The target is acylphosphatase.

Target sequence: MVKIGGKFLIKGTVQGVFFRNFCKESADSLNLKGYVRNLESGEVEVYAEGDKENLAKLEAILKQGPPHAQIRELKIEEKKWSGEFKDFKVIRF

Starting binder: MDRELRRIRRLLREVRRRASSPAARERLATLEKMYEIIRENYPDVEREDLEQLRRIVEAELRA

Backbone model:
Amino acid sequence: MVKIGGKFLIKGTVQGVFFRNFCKESADSLNLKGYVRNLESGEVEVYAEGDKENLAKLEAILKQGPPHAQIRELKIEEKKWSGEFKDFKVIRF
Amino acid sequence: MDRELRRIRRLLREVRRRASSPAARERLATLEKMYEIIRENYPDVEREDLEQLRRIVEAELRA
């Protein structure tokens, strides 16, 4: 079982409570830890770490997005697993 | 915000009353979930979130 991290940068109609909640529910269901937050650029940053296979599932889920959101671009940068997160949190700034 | 939430709830009751097809009922379930997400996160919601939900619910009533 390989644990890694991933930092996602997401463009689209993504800055709002609905998308942040979608990210949290998805990460929690996959036992991934980290955070989601709005960036001043208009993008959303998601950091998630845990099982590599579950991180790949999260990527697919985020590319599809929730109802009424358009995902125009999703970039991911692989990171080392940090072990510093106990849950997945919504960060307001 | 409370006034807008009450308005959205009233509109959702009307959508529920009109929902007769499986597709319409599925769209309703999505709208109800969106409403609950706002309720659960209040006051950490954006004005634009409320406006978005209201517009989608209104469009459903006009379809």

All structures and binding outcomes here are computed predictions, and none is backed by experiment.

## Trial 1: Glu46 and Asp49

The binder takes isoleucine in place of Glu46 and glutamate in place of Asp49, and its predicted binding is worse than that of the incumbent, here the starting design. Loop residue Glu46 forms a salt bridge with target Arg20, which isoleucine cannot do. Asp49, on helix 3, rests against target Gly16, Val17 and Phe18 and hydrogen-bonds to the Val17 backbone, a fit that longer glutamate may spoil. The variant cannot be placed reliably, and either mutation could be responsible.

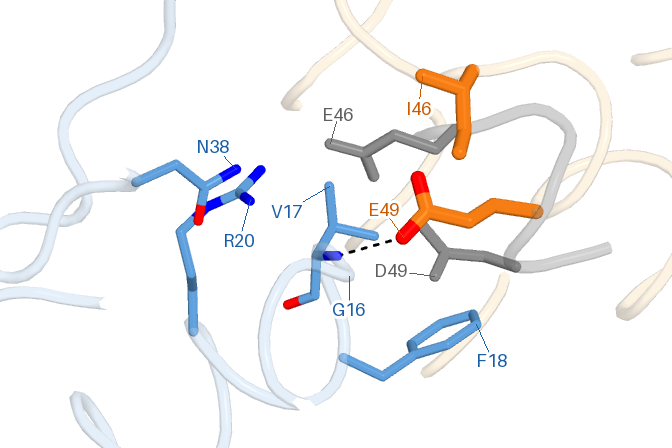
Positions 46 and 49 with old side chains in gray and the new isoleucine and glutamate in orange, beside target Gly16, Val17, Phe18 and Arg20 in blue. Each close-up shows one of several predicted models, with close polar atoms joined by dashes; the description keeps to bonds found in a majority of the models.

## Trial 2: Ile38

Once the binder has phenylalanine in place of Ile38, the modelled interaction weakens. This helix 2 isoleucine lies against target Phe18. The variant's position is uncertain, but a rigid ring may be too bulky for the space.

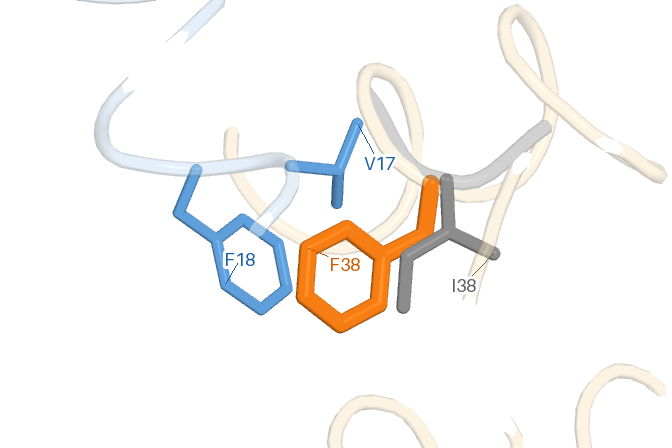
Phenylalanine in place of Ile38, overlaid on the incumbent's pose, with target Val17 and Phe18.

## Trial 3: Asn41 and Asp44

In models of the complex, a variant with valine in place of Asn41 and glutamate in place of Asp44 binds about as favorably as the incumbent, which stays. Both sites are on helix 2. Valine touches target Val17 as asparagine does, while glutamate gives up the salt bridge to target Arg92. Nearby contacts also go, including the Glu46 bridge to target Arg20, so neither bridge appears essential.

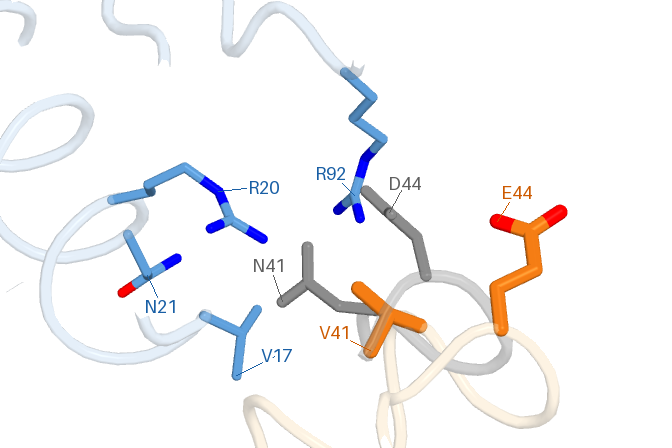
Valine in place of Asn41 and glutamate in place of Asp44, with target Val17, Arg20, Asn21 and Arg92.

## Trial 4: Ile38 and Asp49

For tryptophan in place of Ile38 and methionine in place of Asp49, the prediction is poorer binding. No dependable arrangement emerges. Tryptophan may crowd target Phe18, and methionine is a poor substitute for the carboxylate that bonds to the target's Val17 backbone.

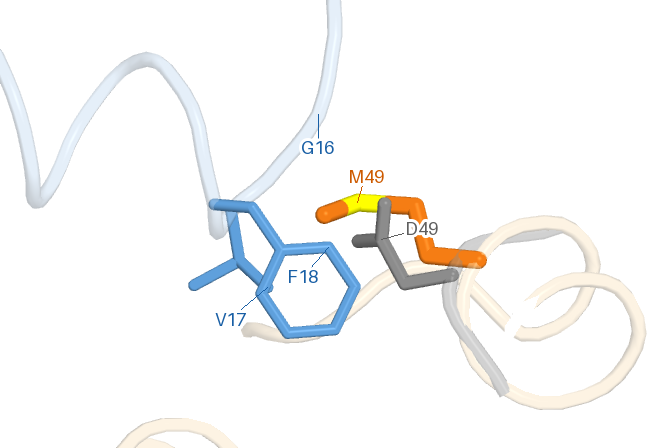
Methionine in place of Asp49, overlaid on the incumbent's pose, with target Gly16, Val17 and Phe18.

## Trial 5: Thr30 and Asp49

With asparagine in place of Thr30 and leucine in place of Asp49, the binder is predicted to perform worse than the incumbent. Thr30, on helix 2, has no consistent target contact at this stage, so suspicion falls on leucine, whose side chain cannot hydrogen-bond to target Val17. The model is too uncertain to confirm this.

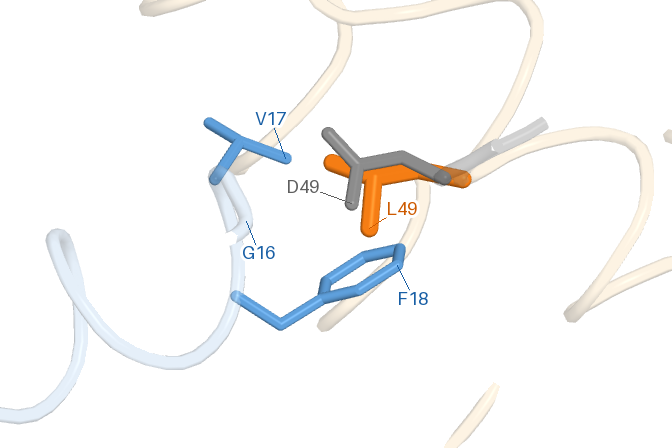
Leucine in place of Asp49, overlaid on the incumbent's pose, with target Gly16, Val17 and Phe18.

## Trial 6: Glu48

Arginine in place of Glu48 is compared with the incumbent, and its predicted binding is better. The helix 3 glutamate makes no lasting contact, whereas arginine lies against Gln15 in a target loop and hydrogen-bonds to its backbone. Arginine's reach and hydrogen-bond donors probably explain the gain, which comes even though Glu46 loses its bridge to target Arg20 and Asp49 its contact with target Phe18. Arg48 is carried forward.

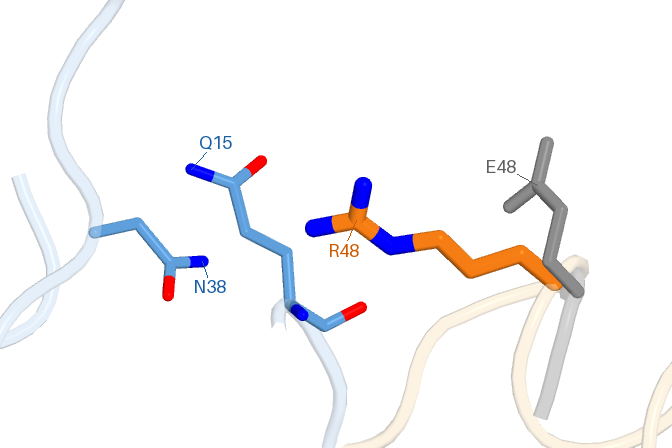
Arginine in place of Glu48, with target Gln15 and Asn38.

## Trial 7: Ile38 and Arg48

Once the binder has arginine in place of Ile38 and threonine in place of Arg48, the predicted interaction is far weaker. The complex has no trustworthy geometry, but the first mutation would put a charge into nonpolar packing at target Phe18, and threonine is probably too short to reach target Gln15.

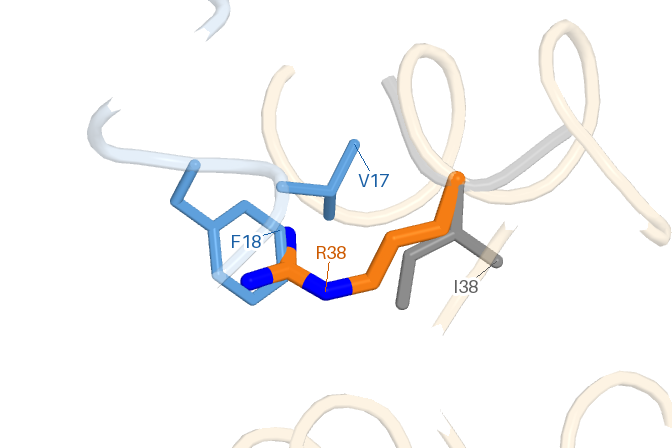
Arginine in place of Ile38, overlaid on the incumbent's pose, with target Val17 and Phe18.

## Trial 8: Thr30 and Gln52

Modelled with glutamate in place of Thr30 and phenylalanine in place of Gln52, the design binds less favorably. In the incumbent, Thr30 now touches target Pro67, and Gln52 on helix 3 meets target Phe18. Glutamate finds no steady partner, and phenylalanine settles against target His68. Binder Glu46 gains contacts, but Ile37 parts from target Val17 and Ile56 from target His68, and the lost packing may count for more.

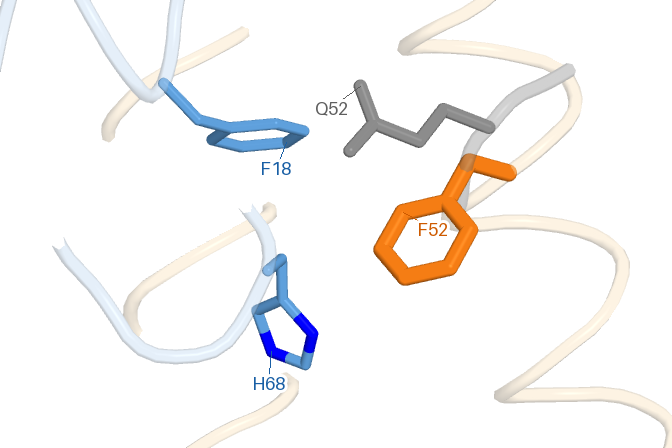
Phenylalanine in place of Gln52, with target Phe18 and His68.

## Trial 9: Lys33

For tryptophan in place of Lys33, the prediction is essentially unchanged binding. The helix 2 lysine forms a salt bridge with target Glu25. Tryptophan instead covers target Phe18, Phe22 and Glu25 and hydrogen-bonds to that glutamate. Binder Met34 loses target His68 and Val45 loses target Val17, so gains and losses may cancel. The incumbent stays.

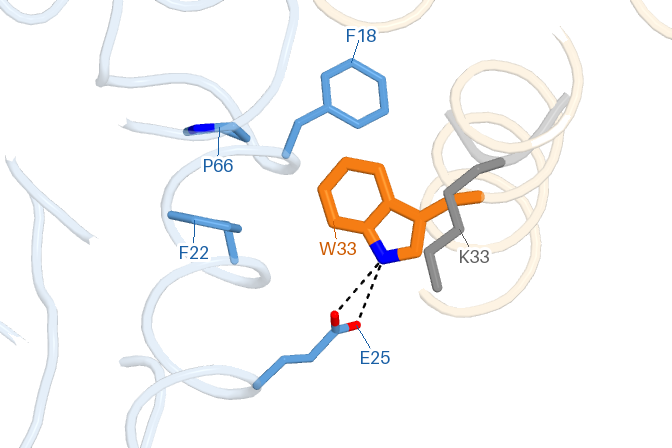
Tryptophan in place of Lys33, with target Phe18, Phe22, Glu25 and Pro66.

## Trial 10: Lys33 and Asp44

A variant with tryptophan in place of Lys33 and glutamine in place of Asp44 is predicted to perform on par with the incumbent and is not kept. Tryptophan makes the same contacts as before. In the incumbent, Asp44 has a backbone hydrogen bond with target Arg20 and a salt bridge with target Arg92. Neutral glutamine only grazes Arg92, again suggesting that this charge pair is dispensable.

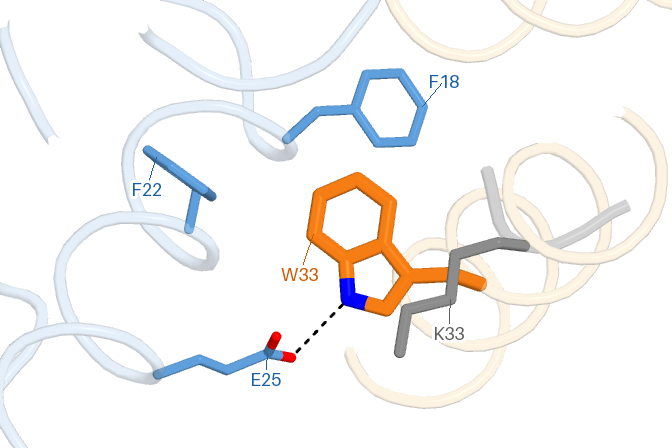
Tryptophan in place of Lys33, with target Phe18, Phe22 and Glu25.

## Trial 11: Glu46 and Arg48

Glycine in place of Glu46 and tyrosine in place of Arg48 are assessed together, and predicted binding is far worse. Glu46 only brushes target Arg92 in the incumbent, so losing arginine's hold on target Gln15 is a plausible cause, though glycine could also loosen the binder's loop. The new contacts cannot be determined.

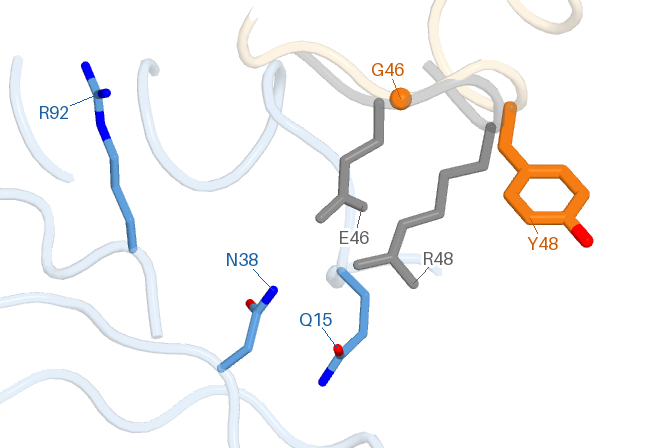
Glycine in place of Glu46 and tyrosine in place of Arg48, with target Gln15, Asn38 and Arg92.

## Trial 12: Ile37 and Arg48

Once the binder has methionine in place of Ile37 and serine in place of Arg48, the modelled interaction is severely undermined. Ile37, on helix 2, sits against target Val17, Phe18 and Asn21. Flexible methionine may fit there less snugly, and serine lacks arginine's reach toward target Gln15, but there is no reliable structure to check either idea.

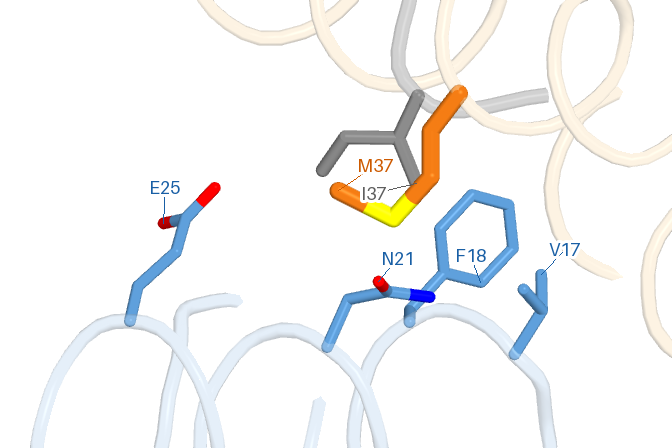
Methionine in place of Ile37, with target Val17, Phe18, Asn21 and Glu25.

## Trial 13: Gln52

In the modelled complex, a variant with only phenylalanine in place of Gln52 binds less favorably than the incumbent. The side chain again trades target Phe18 for His68. Although Asp49 regains Phe18, binder Thr30, Lys33 and Met34 lose target Pro67, Glu25 and His68, respectively. As in trial 8, the ring seems to disturb neighboring contacts.

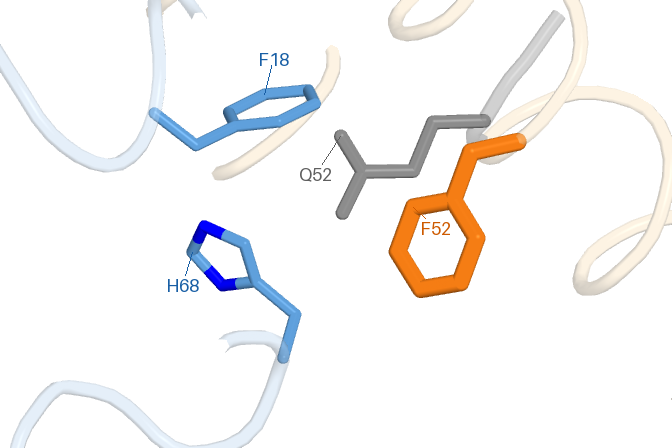
Phenylalanine in place of Gln52, with target Phe18 and His68.

## Trial 14: Glu46 and Asp49

For aspartate in place of Glu46 and isoleucine in place of Asp49, the prediction is much poorer binding. The variant finds no convincing position. The first mutation keeps the charge at a marginal contact, so the likelier cause is isoleucine's inability to replace the hydrogen bond to the target's Val17 backbone.

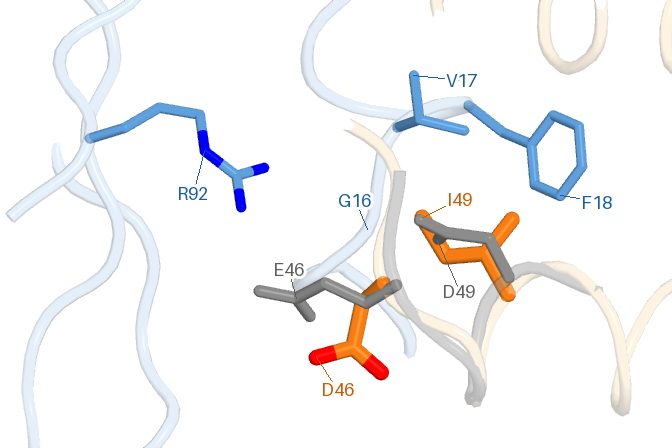
Aspartate in place of Glu46 and isoleucine in place of Asp49, overlaid on the incumbent's pose, with target Gly16, Val17, Phe18 and Arg92.

## Trial 15: Leu31

With asparagine in place of Leu31, the binder is predicted to perform far worse than the incumbent. This helix 2 leucine hardly meets target His68 and the variant's placement is unresolved, so contacts do not explain the drop. A polar residue here may disrupt packing between the binder's own helices.

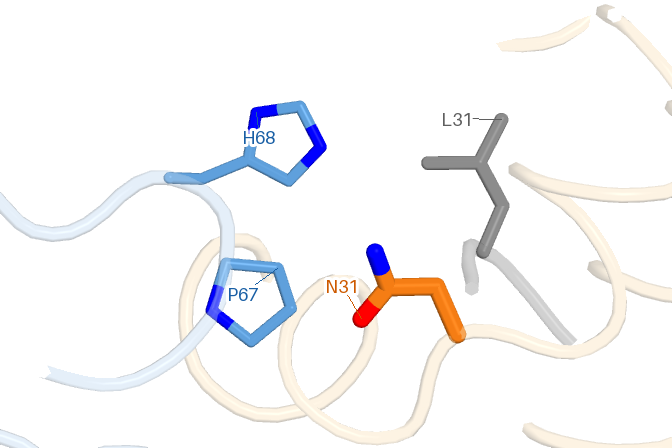
Asparagine in place of Leu31, overlaid on the incumbent's pose, with target Pro67 and His68.

## Trial 16: Pro43 and Ile56

A variant with alanine in place of Pro43 and leucine in place of Ile56 is set against the incumbent, and its predicted binding is better. Proline has no stable target contact and alanine just skims target Arg92, while leucine on helix 3 meets target His68 as isoleucine does. The contacts explain little. Both new residues favor helices more than the old ones, which may help, but neither can be credited alone. Both are carried forward.

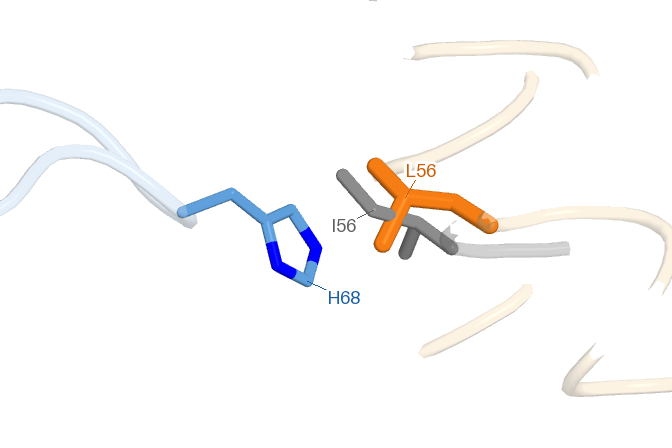
Leucine in place of Ile56, with target His68.

## Trial 17: Lys33 and Ala63

Once the binder has tryptophan in place of Lys33 and arginine in place of Ala63, the predicted interaction strengthens, and both mutations are kept. Tryptophan again exchanges the salt bridge to target Glu25 for a hydrogen bond and spreads over target Phe18 and Phe22. Neither residue at terminal position 63 holds a target contact. Since tryptophan brings no clear gain in trials 9 and 10, the improvement may depend on Ala43 and Leu56, or on an indirect effect of Arg63.

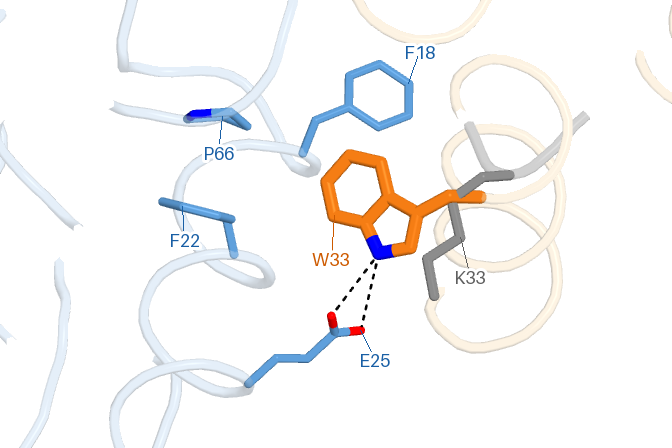
Tryptophan in place of Lys33, with target Phe18, Phe22, Glu25 and Pro66.

## Final design

The best design overall comes from trial 17: MDRELRRIRRLLREVRRRASSPAARERLATLEWMYEIIRENYADVERRDLEQLRRLVEAELRR

It carries Trp33, Ala43, Arg48, Leu56 and Arg63. Its interface is modelled with confidence, and its predicted binding is far better than the starting binder's.

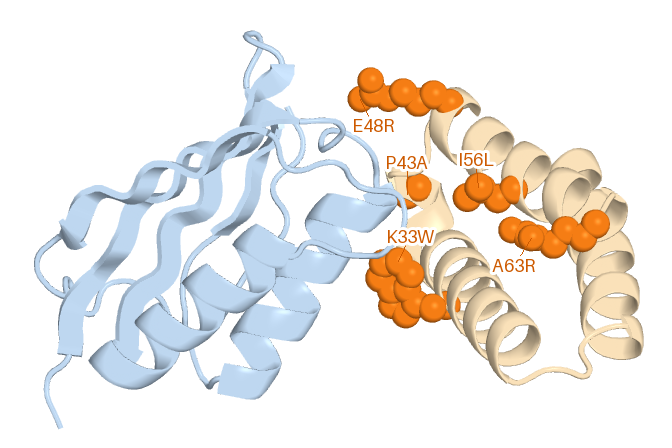
The final complex, with the target in pale blue, the binder in pale orange and side chains that differ from the start as orange spheres.

## What the predictions favor

The predictions favor nonpolar packing around target Val17 and Phe18, supplied by binder Met34, Ile37, Ile38 and Val45, with Gln52 alongside. Trp33 extends this patch to target Phe22 and Glu25, although its benefit appears only in combination. Binder Thr30 and Leu56 meet the target loop at Pro67 and His68.

They also favor hydrogen bonds to the target's backbone: a long donor, Arg48, for target Gln15, and a short acceptor, Asp49, for target Val17. Every variant that replaces either fares worse, though always with a second mutation present. Salt bridges from binder positions 44 and 46 appear to matter less.

The models argue against phenylalanine at binder position 38 or 52 and asparagine at 31, each tested alone. On the weaker evidence of paired mutations, they also discourage tryptophan or arginine at 38, methionine at 37, and giving up Arg48 or Asp49.